# Swaps in a minibinder against D-ribose pyranase

The target was a bacterial D-ribose pyranase.

Target sequence: MKNAGLLNAPLNALIAELGHTDTLVIADAGLPIPLHVPRIDLAITPGFPDFRGVLDAVLAELCIEGATLAEEITTHNAALEKQIHHRLNQLMPAAIAPAYLSHEHFKARLQKVRGVVRTGECTPYANILLHCGVPF

Starting binder: SNAYLYFKIIRNMMKDMGLNKIAEKFKRLSEQSYEFFERFMSALVEQLKKDGSPAATKKFFEEYMAKQ

Backbone model:
Amino acid sequence: MKNAGLLNAPLNALIAELGHTDTLVIADAGLPIPLHVPRIDLAITPGFPDFRGVLDAVLAELCIEGATLAEEITTHNAALEKQIHHRLNQLMPAAIAPAYLSHEHFKARLQKVRGVVRTGECTPYANILLHCGVPF
Amino acid sequence: SNAYLYFKIIRNMMKDMGLNKIAEKFKRLSEQSYEFFERFMSALVEQLKKDGSPAATKKFFEEYMAKQ
Repeated sequence: MKNAGLLNAPLNALIAELGHTDTLVIADAGLPIPLHVPRIDLAITPGFPDFRGVLDAVLAELCIEGATLAEEITTHNAALEKQIHHRLNQLMPAAIAPAYLSHEHFKARLQKVRGVVRTGECTPYANILLHCGVPF
Repeated sequence: SNAYLYFKIIRNMMKDMGLNKIAEKFKRLSEQSYEFFERFMSALVEQLKKDGSPAATKKFFEEYMAKQ
């Protein structure tokens, strides 16, 4: 029993501190992260943990009201884009359709996010900006 | 440390592969022993570097957990 509490992570602490309208990014291994933005680096080896695994784990703990992707994912990583849409369609109480920005505008948004969770994902444009909502 | 997040990711991988009994055993052993979890993580990373295919990963989960 005591060991269950020892699995706490800085990500859980950050999620507990997120307020309504705060933003959190889940990023591939290559996304440039501004130095002042809190970085939660989960990458262990190329490809692990993958983007989808981290997204699923975060969405189990975080209530969101919006999501933003880079436009370039549609052309360069359509398979992951489909998986992201499928996952967002499963959200309760309602599905979320993501908004799109160019990758350059997506990167500009990083200046004001509450944190970036870096994964080991090696496929291109595998990044999502999550807009925190309220659970009630 | 982000051990809790890795634990959740791995359990979900096992469940997605239909390995529900293994996932429950993994949960129990990881809750009992951080040393077990660290050894498991090291072995998993070695497997992924050698062969990260779904079939090879599933076989690794089955064989590793059978020895525990």

All structures and outcomes here were computed, so every comparison reflects a prediction and not a measured affinity.

## Round 1: Tyr4Phe

Tyr4Phe versus the starting design, our first reference, was a predicted tie. Tyr4, in the binder's first helix, only grazed the target's Leu7, Asn12 and Glu61, and Phe4 grazed just Glu61. The hydroxyl apparently added little at this stage, and the reference stayed.

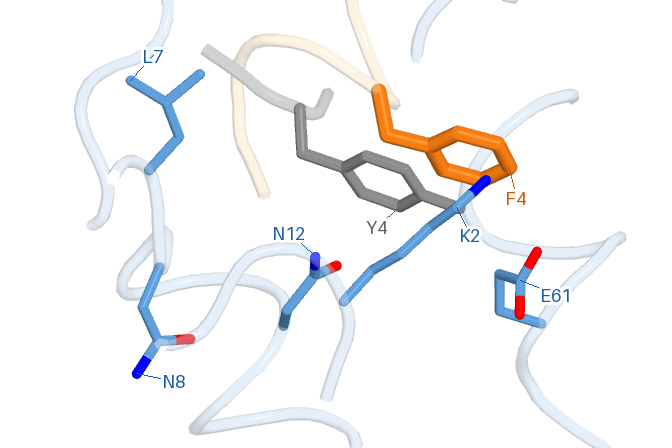
Tyr4Phe near target Leu7, Asn12 and Glu61, with the old side chain gray, the new one orange and target residues blue. Here and below, any dashes link polar atoms that lie close in one sampled model; the text follows the consensus of the predictions, so the two can differ.

## Round 2: Tyr4Ile + Ile10Met + Gln32Ser

This variant was predicted to bind more weakly than the reference. Binder Tyr4 had made only light contacts, Ile10 had brushed target Phe48, and Gln32, in the second helix, had no steady partner. The variant could not be placed reliably, and those slim contacts don't explain why.

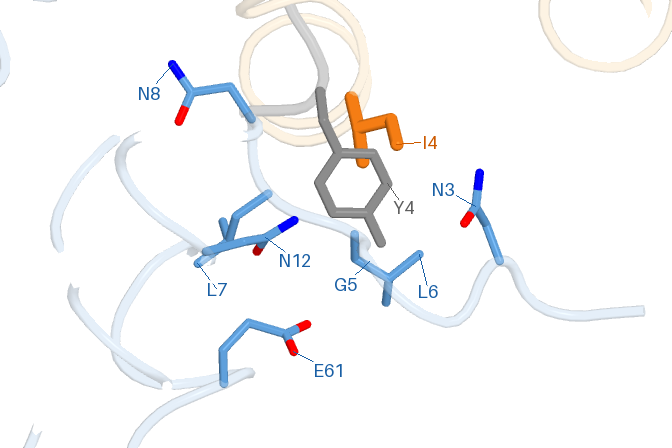
Tyr4Ile near target Leu7, Asn12 and Glu61.

## Round 3: Val45Ile

Val45Ile left the modelled grip about as it was. Both side chains, in the binder's third helix, rested against target Ile44, and binder Leu5 picked up target Ala57. Either branched hydrophobic residue seemed adequate here. Val45 was kept.

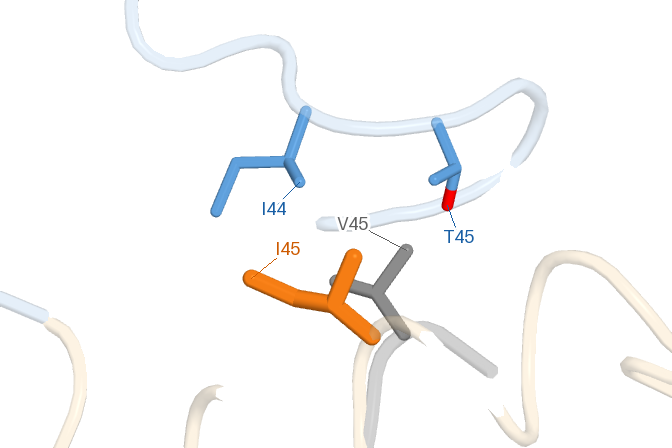
Val45Ile beside target Ile44 and Thr45.

## Round 4: Ile9Asp

The predicted affinity of Ile9Asp came out behind the reference. Ile9, in the first helix, had nestled against target Pro49, Gly53 and Val54, whereas the variant had no dependable pose. A carboxylate on that nonpolar patch would probably shed water without gaining a compensating partner.

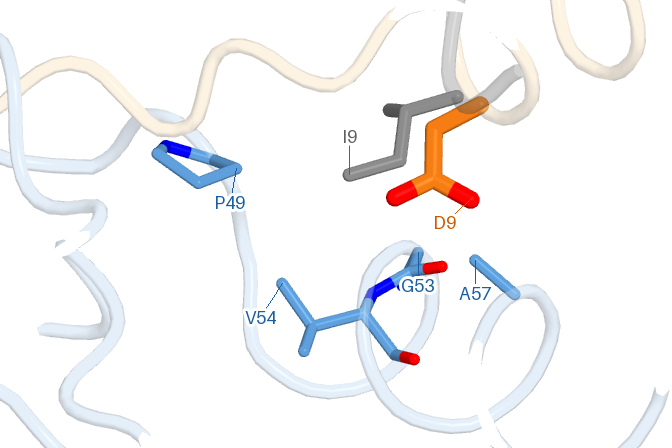
Ile9Asp laid onto the earlier pose, with target Pro49, Gly53 and Val54.

## Round 5: Tyr6Phe + Phe7Tyr + Ile10His

After these swaps, the binder was expected to hold on more loosely, and its placement was uncertain. Tyr6 had hydrogen-bonded to the backbone of target Leu42 while lying against Ile44 and Pro49. Phe7 had no steady contact, and Ile10 only a faint one. Losing the Tyr6 hydroxyl was a plausible cause, but it wasn't tested alone.

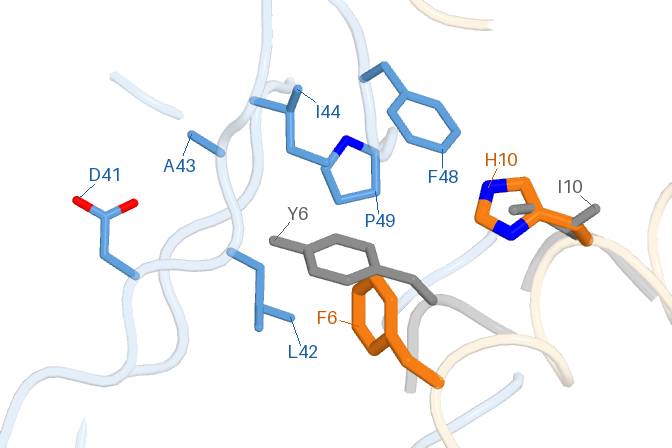
Tyr6Phe and Ile10His laid onto the earlier pose, with target Leu42, Ile44, Phe48 and Pro49.

## Round 6: Leu5Phe + Gln32Glu + Leu44Phe

Against the reference, the predicted advantage went to this variant. Binder Leu5 had touched target Leu11 and Leu42, while Phe5 reached Leu11, Asn12, Ile15, Ala57, Val58 and Glu61. In the third helix, Phe44 sat firmly against target Phe48, which Leu44 had only skimmed. Position 32 still had no steady partner.

Binder Ile9 also gained target Phe48, and Lys8 gained contact with target Ala57, including a hydrogen bond to its backbone. Fuller hydrophobic coverage may have helped, though no swap could be credited individually. This became the reference.

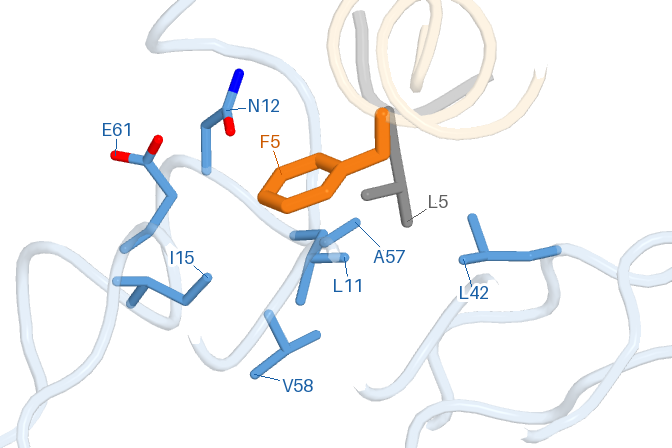
Leu5Phe among target Leu11, Ile15, Leu42, Ala57 and Val58.

## Round 7: Tyr6Val + Lys8Tyr + Lys49Thr

This variant was predicted to bind far more weakly, with no trustworthy pose. Valine could supply neither Tyr6's reach nor its hydrogen bond to target Leu42. Tyrosine could not reproduce Lys8's salt bridge to target Glu61, and binder Lys49 had merely brushed target Thr45. Tyr6 was again a suspect, but the blame couldn't be divided.

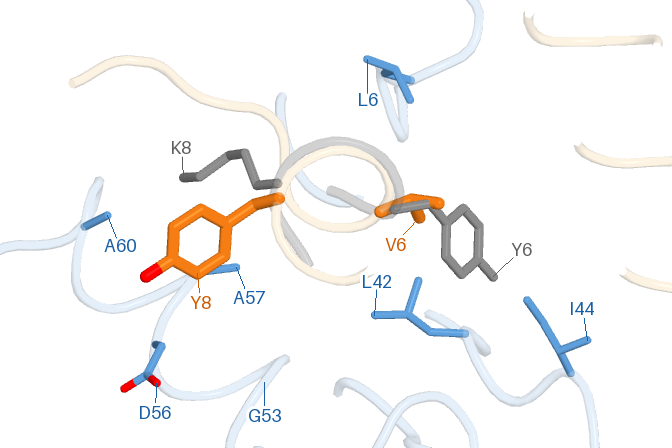
Tyr6Val and Lys8Tyr with target Leu42, Ile44 and Ala57.

## Round 8: Met13Phe

Met13Phe loosened the modelled grip. Both residues, in the first helix, met target Phe48. Binder Phe7 gained target Met1, but Phe5 lost target Ile15 and Lys8 lost its hydrogen bond to target Ala57. Flexible methionine may have fitted here with less disturbance than a rigid ring, and it was retained.

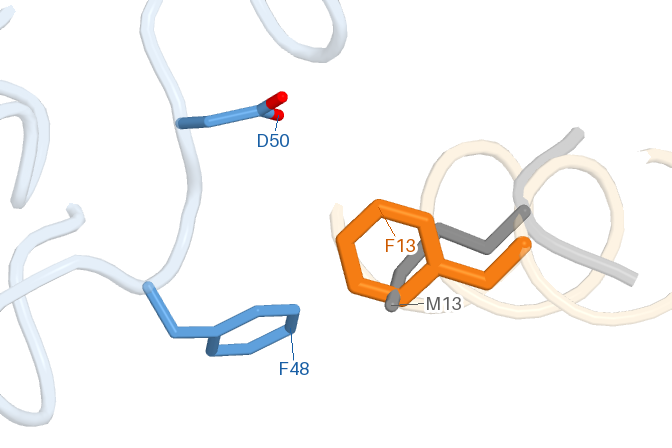
Met13Phe beside target Phe48 and Asp50.

## Round 9: Lys8Leu

The computed affinity of Lys8Leu came out ahead, making it the new reference. Leu8 kept the contact with target Ala57 but gave up the hydrogen bond to its backbone and the salt bridge to Glu61. Those bonds may have barely repaid the cost of desolvating lysine, whereas leucine offered nonpolar surface and good helix propensity.

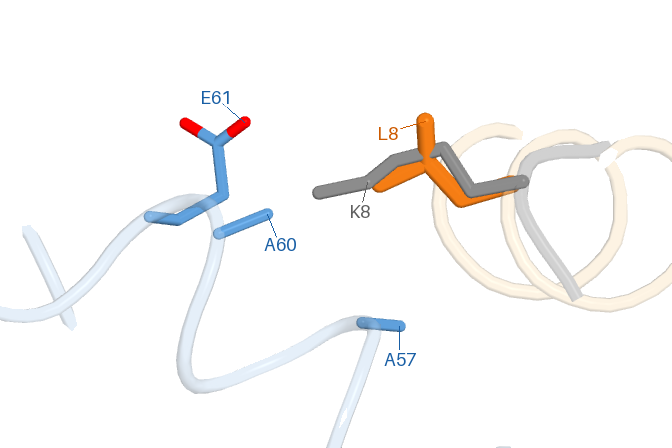
Lys8Leu beside target Ala57, Ala60 and Glu61.

## Round 10: Phe7Ala

After Phe7Ala, the binder was predicted to hold on more loosely than the reference. Neither residue had a steady target contact, yet the pose shifted. Binder Asn2 lost target Leu42, and Tyr4 lost its contact and hydrogen bond with target Glu61. Binder Phe5, Tyr6 and Leu48 gained target Leu42, Phe48 and Thr45, respectively. The ring may have helped indirectly, by supporting the binder's fold or orientation.

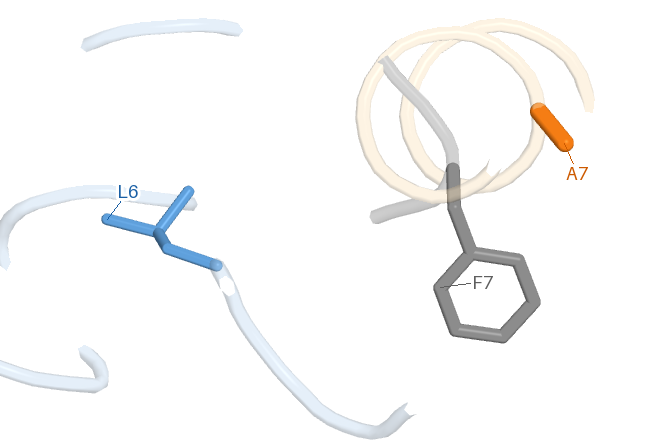
Phe7Ala near target Leu6.

## Round 11: Phe7Ser

With Phe7Ser, the predicted advantage stayed with the reference. Serine also had no steady partner, and the only change was binder Leu48 gaining target Thr45. The contacts didn't explain the drop, but together with alanine it suggested that position 7 needed hydrophobic bulk.

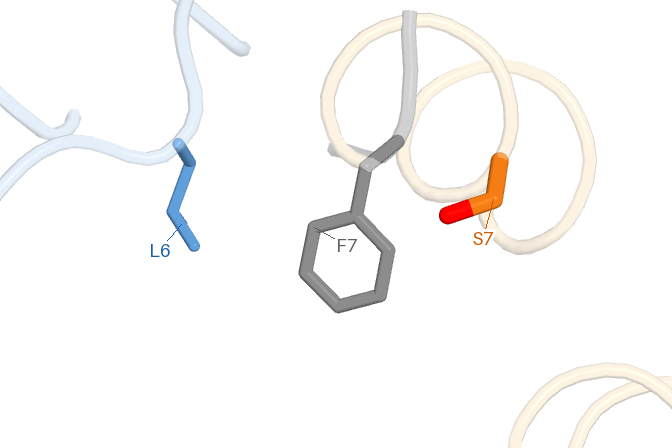
Phe7Ser near target Leu6.

## Round 12: Ile10Trp

Ile10Trp was predicted to bind far more weakly and could not be positioned reliably. Since Ile10 had only grazed target Phe48, lost contact was an unlikely explanation. The large indole may have crowded the interface or the binder's own helices.

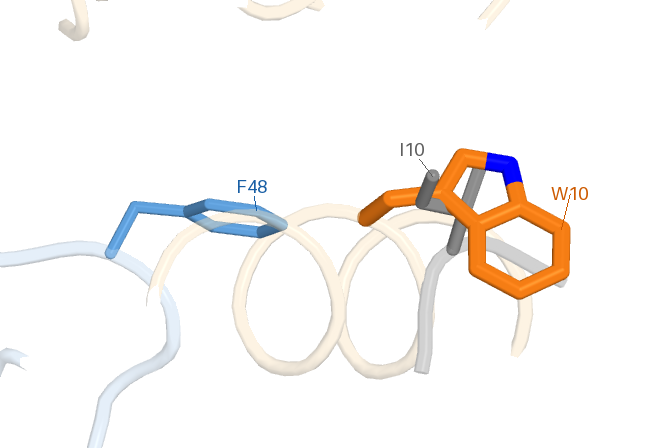
Ile10Trp laid onto the earlier pose, beside target Phe48.

## Round 13: Phe5Leu

Phe5Leu tightened the modelled grip and became the reference. The restored leucine touched target Ile15 and Leu42, giving up the ring's contacts with Leu11, Asn12, Ala57, Val58 and Glu61. The pose shifted: binder Asn2 hydrogen-bonded to target Asn12, Phe7 met target Leu6, and Ser30 formed a backbone-to-backbone hydrogen bond with that same leucine. Binder Tyr4 lost its bond to target Glu61, and Ile9 lost target Gly53.

The smaller side chain perhaps let the whole binder seat better. This also cast doubt on Phe5's part in round 6, although position 8 had changed since then.

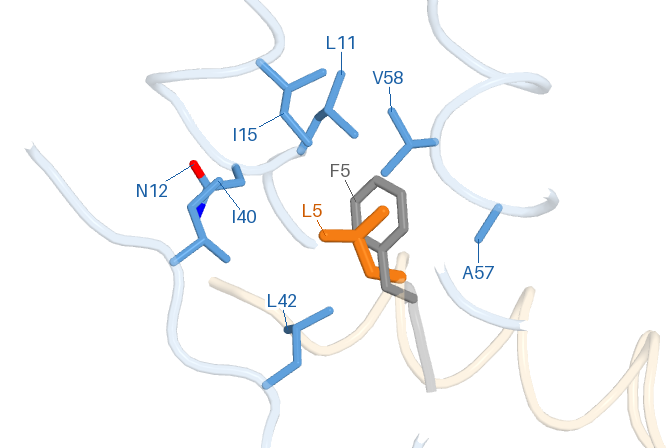
Phe5Leu among target Leu11, Ile15, Leu42 and Ala57.

## Round 14: Phe7Glu

The predicted affinity of Phe7Glu fell far behind the reference. Glutamate lost the ring's contact with target Leu6, and the pose moved. The binder's Asn2 and Ser30 hydrogen bonds disappeared, as did Leu5's contact with target Ile15, while Ile9 and Leu48 gained target Gly53 and Thr45. A charge was probably a poor substitute for hydrophobic support.

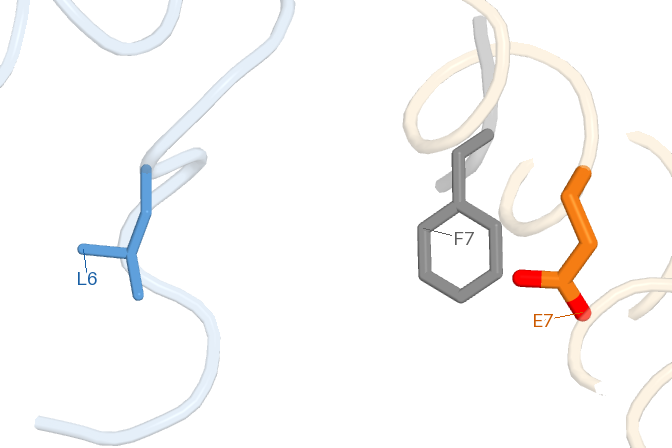
Phe7Glu near target Leu6.

## Round 15: Tyr6Arg + Ile10Tyr + Glu31Asp

After these swaps, the binder was expected to hold on far more loosely, and no reliable pose emerged. Arginine put a charge where Tyr6 had lain against target Leu42 and Ile44, and tyrosine added bulk at position 10, near target Phe48. Either could have hurt. Binder Glu31 had bonded to target Gly5 through its backbone, which aspartate could in principle also do.

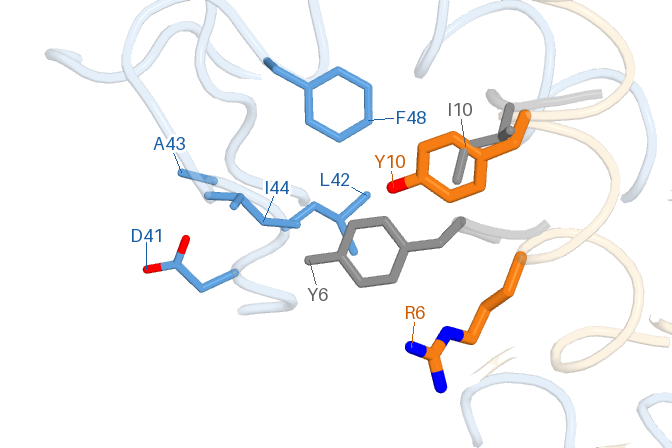
Tyr6Arg and Ile10Tyr laid onto the earlier pose, with target Leu42, Ile44 and Phe48.

## Round 16: Ile10Leu + Glu31Ala + Tyr34Asn

The reference held a large predicted advantage over this variant. Leu10 made firmer contact with target Phe48 than Ile10 had, but Ala31 lost the backbone bond to target Gly5. Asn34, in the third helix, lost Tyr34's contacts with target Gly5 and Leu6.

In the shifted pose, binder Asn2 left target Asn12 and Leu42, and Leu5 left Ile15, while Ile9 and Leu48 gained target Gly53 and Thr45. Releasing the target's N-terminal loop was a plausible cause, though no swap was isolated.

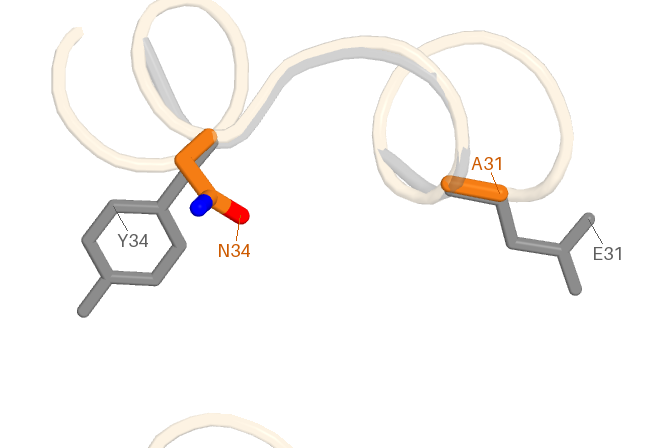
Tyr34Asn and Glu31Ala, with the old binder laid onto the new pose and no target residue close enough to draw.

## The best design and what the target wants

The best design came from round 13. It carried Lys8Leu + Gln32Glu + Leu44Phe and was predicted to bind far better than the start, with a confidently modelled interface.

Final binder: SNAYLYFLIIRNMMKDMGLNKIAEKFKRLSEESYEFFERFMSAFVEQLKKDGSPAATKKFFEEYMAKQ

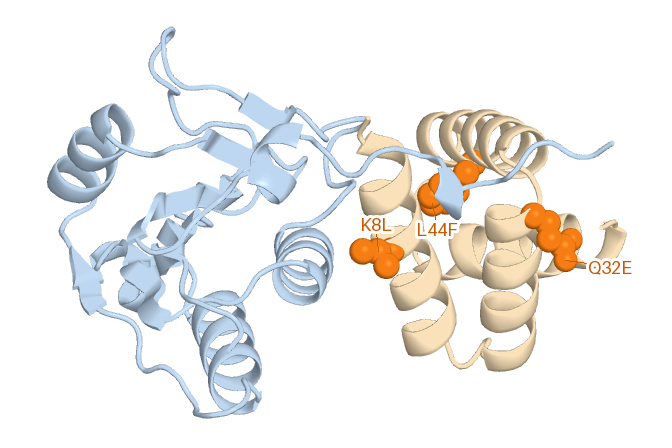
The whole final complex, with the target pale blue, the binder pale orange and side chains that differ from the start as orange spheres.

The predictions favored a mostly hydrophobic first helix on the binder: Leu5 against target Ile15 and Leu42, Leu8 against Ala57 and Glu61, and Ile9 against Phe48, Pro49 and Val54. Tyr6 combined contact with target Leu42 and Ile44 with a hydrogen bond to the Leu42 backbone. Every variant lacking it fared worse, though all carried other swaps. Binder Met13, Phe44 and Leu48 gathered around target Phe48, and either valine or isoleucine at 45 covered target Ile44.

The favored pose also held the target's N-terminal loop, with binder Phe7, Tyr34 and Phe37 against Leu6, and backbone bonds from Ser30 and Glu31 to Leu6 and Gly5. Binder Asn2 hydrogen-bonded to target Asn12, while Asp16 and Glu32 formed salt bridges to target Arg52 and Lys2. None of these polar residues was tested alone.

The predictions argued against aspartate at binder position 9, small or acidic residues at 7, tryptophan at 10 and phenylalanine at 13. They preferred leucine to lysine at 8 and, with Leu8 in place, leucine to phenylalanine at 5, even though the displaced residues had made more contacts.